The target is a response regulator receiver protein from Rhizorhabdus wittichii.

Target sequence: MTADLTPSARILIVEDNVAVARSLEILLTYLGHRCAATASAEEAERLDHQLFDLALVDILLPGASGLALADRIAARRPGIGIILMTGSPAHLHHPVAGFRRVLLKPFRPRELEEAIAHALRQRRRVEERRLAPLR

Starting nanobody, numbered sequentially along its chain: QVKLQESGGGLVQPGGSLRLSCASSVPLSSIDDLGWYRQAPGKQRELVAGINLGGSTNYADSVKGRFTISRDDAKNTVFLQMNSLTTEDTAVYYCNAQVKRGNIVDLYWGQGTQVTVSS

Backbone model:
């Protein structure tokens, strides 16, 4: 049995570039996911993070740090998958807490699909480990 | 999955030296970039030193000539030798590993080790 099944997920997109956000929505919808796109950290903060399985967050946002936003989202929704995006390799040296996956722009649709599938598998394995022996 | 454990921090007098260690749960040859970052009270975490698979190093301007990053692949350990320490070097020091596949980059961090430079 392959471990890289990609079930439908509810994905928060935080991306201030309208064309990039739209392209991501189209691609993710084509892949069978449901998306909510926001253009700012403030907008993203106002959403109920319990509604999402993954957050796809640009590191560079106007007037705000996408890294700091991602940390706050993860604190509110433990277990949410976080995938960061950046157009600059320099951002790979910015510190983030714990483990983070980053997609370097431009990335191929297959790379986004793979990053999402891995994040969803990781969440499932943790949940299965916590529940299976007690059931 | 990469787990990193820092050690070697402590209290040291100005002008002194300290060597930090970062033990990796995987061979260092499976990691594309390794580095040390630090975070002082009230400040953002910043790069101190990095080393890649090829052995190329880079340093923050504030530590050039005083700090040396190195790696020991047989021990799965990365080191930061810190000489001529000043109170400005007081911070929690974190080890970082980057594993790359195409445009997917996975970042791993240790828990940190405290370095305090004080008379």
């Amino acid at each position: 049995m392959t471990a890289d099944l990609t079930p439908s997920a509810r994905i928060l997109i935080v991306e201030d570039n309208v064309a990039v956000a739209r392209s991501l929505e189209i691609l993710l919808t084509y892949l069978g996911h449901r998306c909510a796109a926001t253009a700012s950290a403030e907008e993203a903060e106002r959403l109920d993070h319990q509604l999402f399985d993954l957050a796809l967050v640009d590191i560079l946002l106007p007037g705000a740090s996408g890294l700091a936003l991602a940390d706050r989202i993860a604190a509110r929704r433990p277990g949410i998958g976080i995938i960061l995006m950046t157009g600059s390799p320099a951002h790979l040296h910015h510190p983030v807490a714990g483990f983070r996956r980053v997609l370097l722009k431009p990335f191929r649709p297959r790379e986004l699909e793979e990053a999402i599938a891995h994040a969803l598998r990781q969440r499932r394995r943790v949940e299965e480990r916590r529940l299976a022996p007690l059931r | 999955q990469v787990k990193l454990q820092e050690s070697g921090g402590g209290l040291v007098q100005p002008g002194g030296s300290l060597r930090l260690s970062c033990a990796s749960s995987v061979p260092l040859s499976s990691i594309d970039d390794l580095g040390w970052y630090r975070q002082a009270p009230g400040k953002q975490r910043e790069l101190v030193a990095g080393i890649n698979l090829g052995g190329s190093t880079n340093y923050a301007d504030s530590v050039k000539g005083r700090f040396t990053i190195s790696r020991d692949d047989a021990k799965n350990t990365v080191f930061l030798q810190m000489n001529s320490l000043t109170t400005e070097d007081t911070a929690v020091y974190y080890c970082n590993a980057q594993v790359k596949r195409g445009n997917i980059v996975d970042l791993y961090w240790g828990q940190g080790t405290q370095v305090t430079v004080s008379s």

All structures and changes in binding described here are computed, and none has been measured.

## Mutant 1

Q98->H and N103->L, both in CDR3 of the starting reference, are predicted to weaken binding. H98 touches target L92 but loses glutamine's hydrogen bond to its backbone. Leucine at 103 keeps the backbone pairing with target L104 but loses asparagine's hydrogen bonds to target P106 and E111. Either polar loss could be responsible.

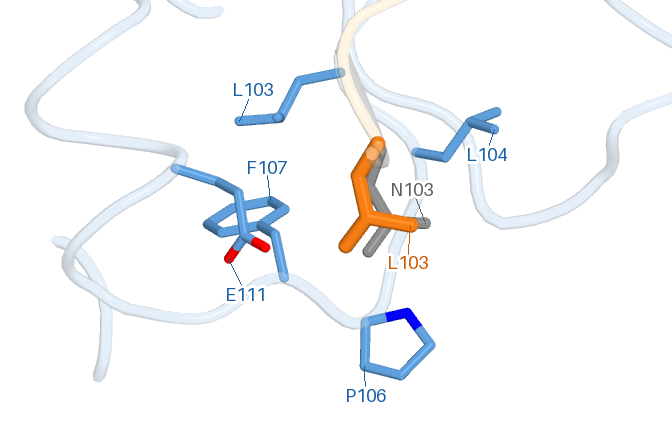
N103->L near target L104, P106, F107 and E111, with the old side chain gray, the new one orange and target residues blue. Throughout, dashed lines are the polar contacts of just the one model drawn; the discussion ignores those that don't recur across predictions.

## Mutant 2

For N103->I with Y108->N, the predicted effect is strongly negative. No reliable complex emerges, so the new contacts are unknown. Isoleucine lacks the hydrogen-bonding side chain of N103, and asparagine lacks the ring that Y108 rests against target F99.

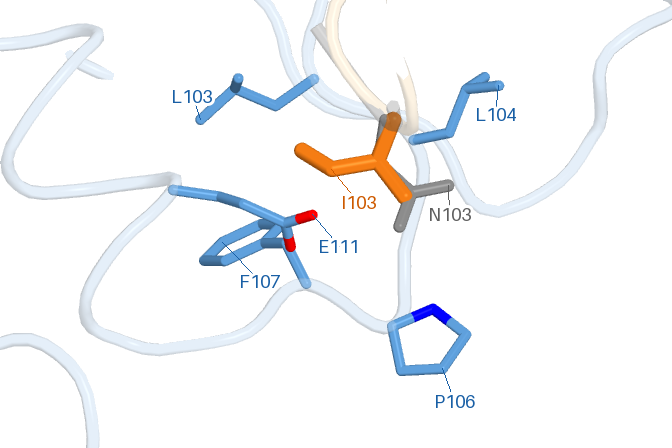
N103->I near target L104, P106, F107 and E111.

## Mutant 3

L34->F and R101->S are predicted to be tolerated, with little net change. Position 34, in CDR1, makes no lasting target contact either way. Serine at 101 only grazes target E111, so arginine's salt bridge to target E114 appears dispensable here.

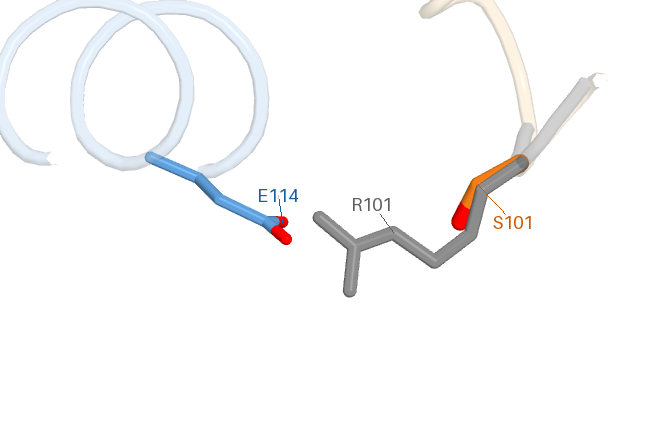
R101->S near target E114.

## Mutant 4

R101->Y with L107->G comes out behind in the prediction. The salt bridge to target E114 goes, and G107 keeps the backbone bond to target R100 but loses leucine's contact with target V102. Since mutant 3 tolerates losing the bridge, glycine's missing side chain and flexibility are plausible causes, though tyrosine may contribute.

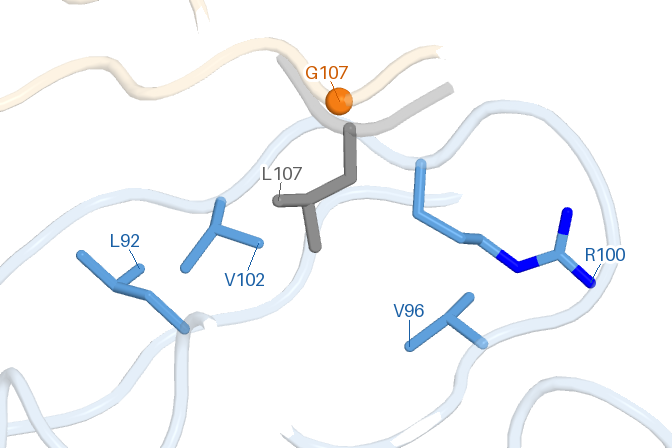
L107->G near target L92, V96, R100 and V102.

## Mutant 5

N103->Y and Y108->I are predicted to impair binding. Y103 still lies against target L104, F107 and E111, but without asparagine's hydrogen bonds to target P106 and E111. I108 still touches target F99. The lost bonds or the smaller side chain at 108 may outweigh a new backbone bond between binder W109 and target G98.

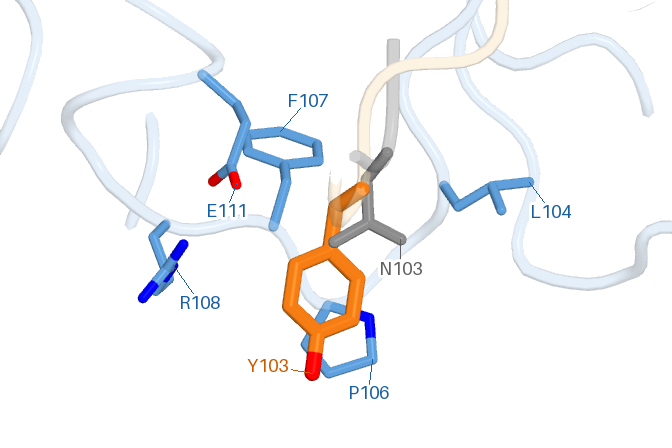
N103->Y near target L104, P106, F107 and E111.

## Mutant 6

I104->P with L107->G is predicted to be severely damaging. The binder cannot be placed with confidence. These swaps flank V105, which pairs with the target strand at V102, and a rigid proline and a flexible glycine may both disfavor that extended conformation.

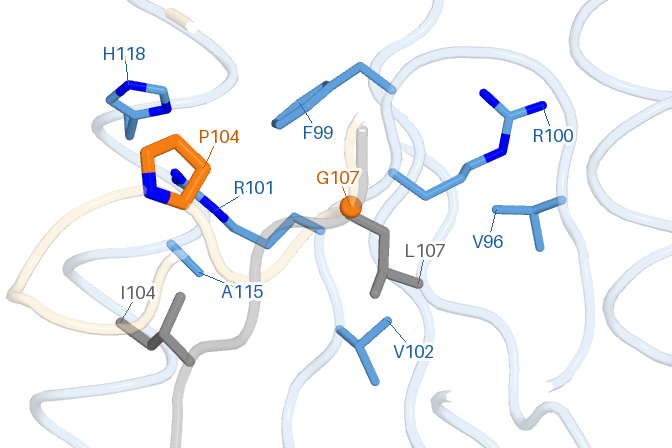
I104->P and L107->G laid onto the reference pose, near target R100, R101, V102 and A115.

## Mutant 7

The predicted effect of I104->Y and V105->D is sharply negative. The binding geometry becomes uncertain. V105 lies against target L92 and L104 in the reference, a greasy setting where aspartate's charge would probably be costly. Tyrosine may also crowd the space I104 occupies.

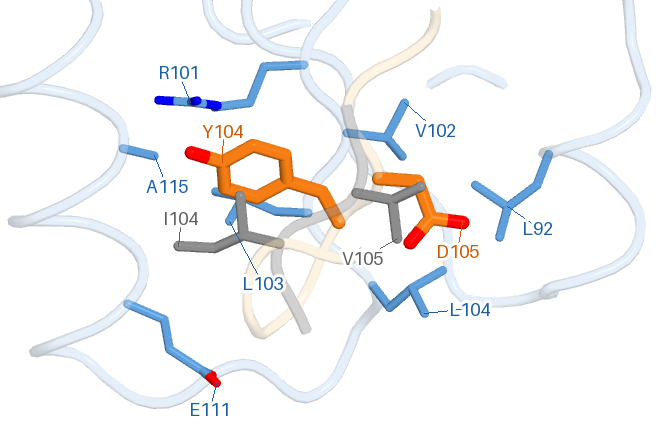
I104->Y and V105->D laid onto the reference pose, near target L92, R101, V102 and L104.

## Mutant 8

N103->R and I104->M are predicted to strengthen binding, and this mutant becomes the reference. R103 hydrogen-bonds to the backbone of target L104, K105 and P106, although asparagine's bonds to target E111 are lost. M104 trades contacts with target L103, E111 and E114 for A115 and H118 on the target helix. Arginine's long hydrogen-bond donor and methionine's reach could each help. The gain comes despite binder R101 losing its salt bridge.

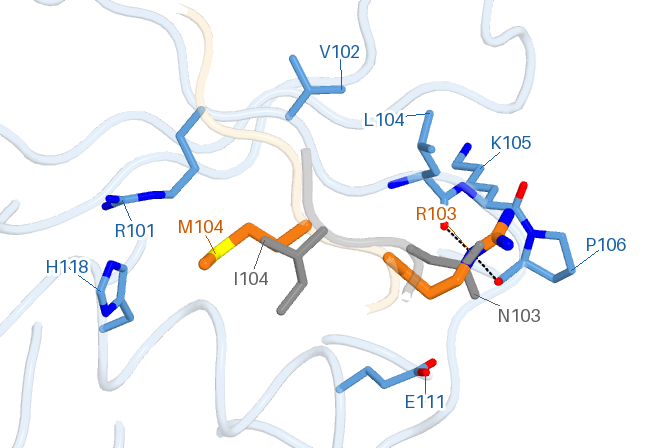
N103->R and I104->M near target R101, L104, K105, P106 and H118.

## Mutant 9

R103->L with V105->L falls far behind in the prediction. No dependable pose is found. Leucine cannot reproduce arginine's side-chain bonds to the target backbone, and at 105 it removes the beta-branching that favors a strand.

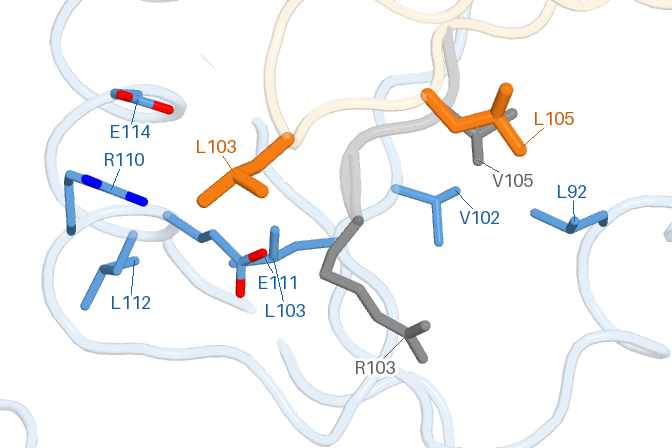
R103->L and V105->L laid onto the reference pose, near target L92, V102, L103 and E111.

## Mutant 10

L107->E and Y108->W are predicted to weaken binding. E107 keeps the backbone bond to target R100 but gives up leucine's packing against target L92, R100 and V102. W108 meets target F99, as tyrosine does. Binder V105 also leaves target L92, so reduced nonpolar contact may explain the result.

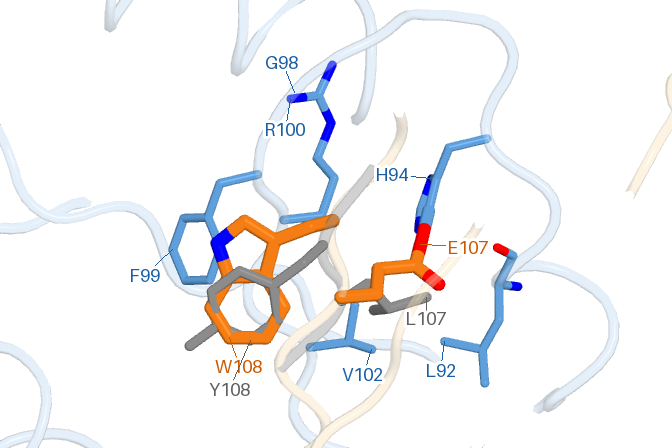
L107->E and Y108->W near target L92, F99, R100 and V102.

## Mutant 11

For M104->L with Y108->W, the predicted effect is positive, and both swaps enter the reference. L104 retains methionine's contacts with target R101, A115 and H118 and adds target L103, suggesting a snugger fit between strand and helix. W108 offers target F99 a broader ring, and binder D106 gains a hydrogen bond to target H118. Neither swap can be credited alone.

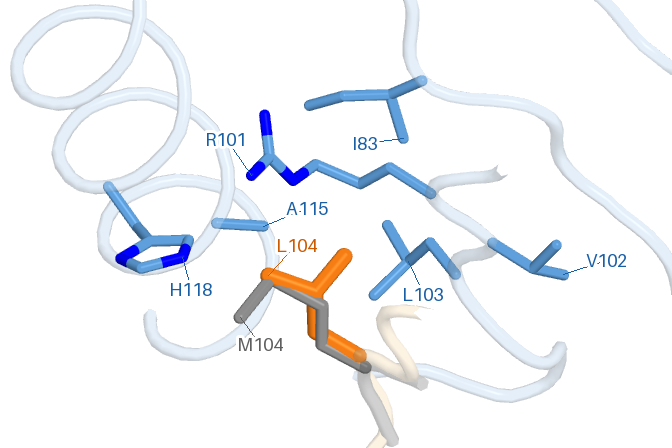
M104->L near target R101, L103, A115 and H118.

## Mutant 12

V105->I and L107->E are predicted to be advantageous, and both are carried forward. I105 keeps the backbone pairing with target V102 and touches target L104, which valine does not reach in the preceding reference. E107 stays against target R100 but loses target L92 and V102. Its charge may suit that arginine, though no salt bridge is modelled. Given mutant 10, glutamate's value may depend on its neighbors, or isoleucine may offset its cost.

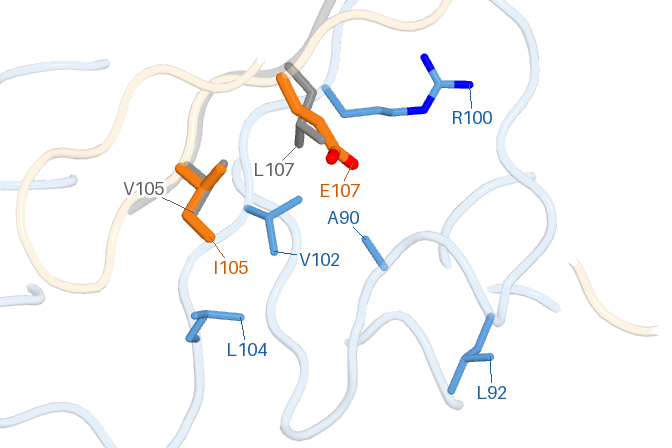
V105->I and L107->E near target L92, R100, V102 and L104.

## Mutant 13

L34->F and R101->S, applied to this reference, are predicted to impair binding. Position 34 again has no stable target contact. Binder R101 now rests against target H118, a contact serine loses. This different role may explain why the same pair is tolerated in mutant 3.

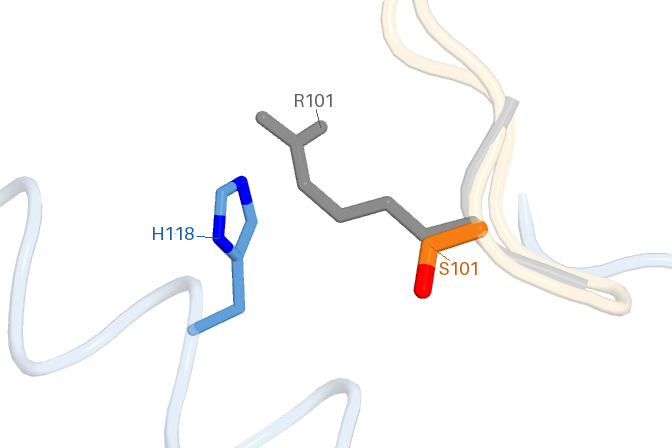
R101->S near target H118.

## Mutant 14

L53->N with R101->S comes out behind in the prediction. Position 53, in CDR2, makes no persistent target contact before or after. Serine again loses target H118, which points to position 101 as the likely shared cause in mutants 13 and 14.

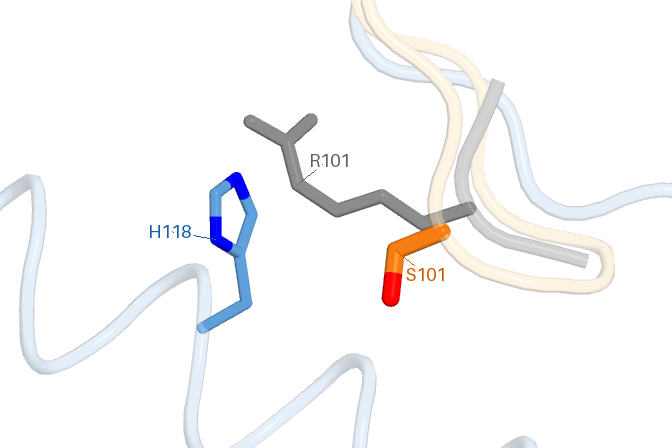
R101->S beside target H118.

## Mutant 15

I105->V and W108->Y are predicted to weaken binding substantially. Valine still meets target V102 and L104, tyrosine still meets target F99, and binder Q111 loses target A97. The smaller side chains may bury less surface, but the contacts do not explain so large an effect.

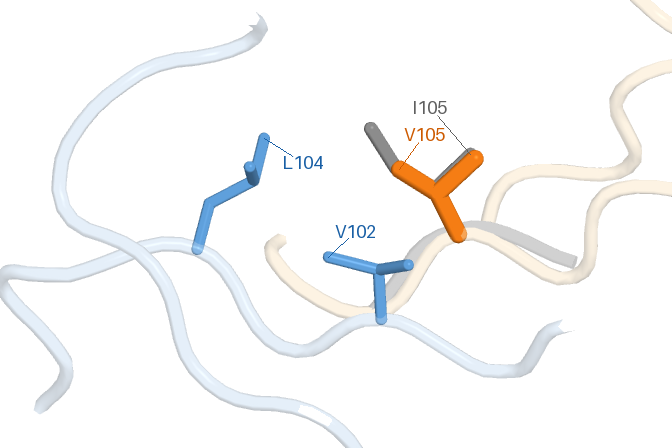
I105->V near target V102 and L104.

## Mutant 16

L104->I with W108->Y is predicted to be highly damaging. Isoleucine keeps target R101 and A115 but loses target L103 and H118, and binder R101 and D106 also let go of that histidine. Leucine's shape may suit this site better. However, Y108, though still touching target F99, is shared with mutant 15 and may contribute.

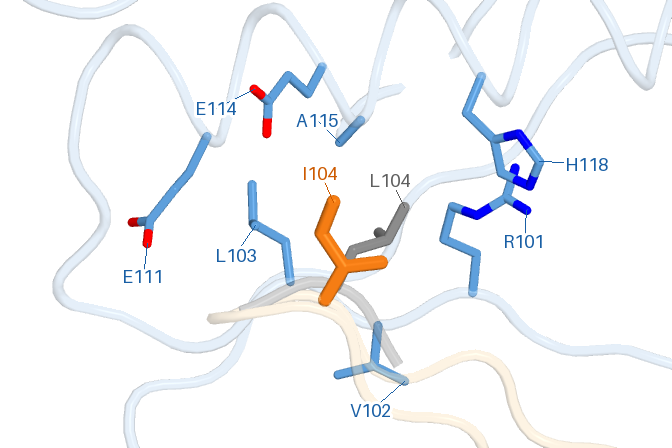
L104->I near target R101, L103, A115 and H118.

## Mutant 17

The predicted effect of L104->K and E107->Q is strongly negative. The model settles on no convincing arrangement. Lysine would bring a positive charge to leucine's largely nonpolar site beside target R101, while glutamine removes a negative charge near target R100. Either could be unfavorable.

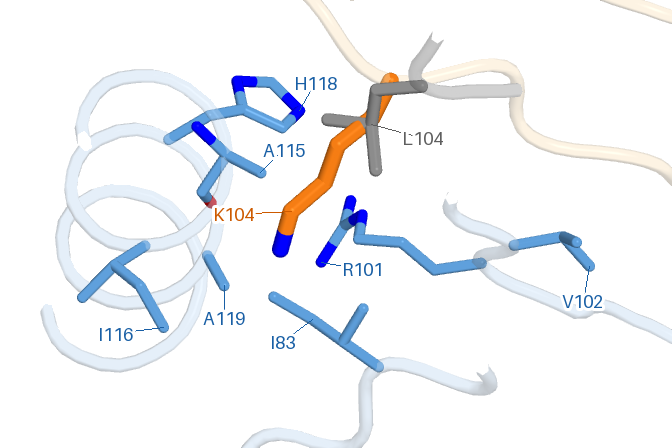
L104->K laid onto the reference pose, near target R101, V102, A115 and H118.

## What the predictions favor

The best design is mutant 12, which carries N103->R, I104->L, V105->I, L107->E and Y108->W. It has a confidently modelled interface and comes out far ahead of the start in the prediction.

Final sequence: QVKLQESGGGLVQPGGSLRLSCASSVPLSSIDDLGWYRQAPGKQRELVAGINLGGSTNYADSVKGRFTISRDDAKNTVFLQMNSLTTEDTAVYYCNAQVKRGRLIDEWWGQGTQVTVSS

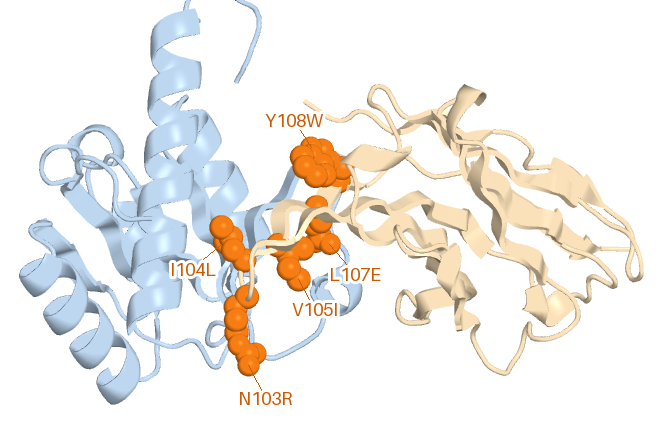
The final complex, with the target pale blue, the binder pale orange and side chains that differ from the start as orange spheres.

The predictions favor an extended CDR3 whose positions 103, 105 and 107 pair with the backbone of target L104, V102 and R100. Binder framework residues, including Y37, R45 and W109, add contacts around target H91 to G98.

Because the retained swaps arrive in pairs, individual preferences are inferences. Position 103 suits a hydrogen-bond donor such as arginine that reaches the backbone of target P106. Position 104 suits leucine, fitted between target L103, A115 and H118, and 105 suits a beta-branched nonpolar residue, preferably isoleucine. Position 108 suits a large aromatic against target F99, while glutamate at 107 is favored only in context. In the final design, binder R101 and D106 both engage target H118, and D106 forms a salt bridge with target R101.

The predictions argue against nonpolar or aromatic residues at 103, proline, tyrosine or lysine at 104, aspartate or leucine at 105, glycine at 107, and shortening binder R101 once it contacts target H118.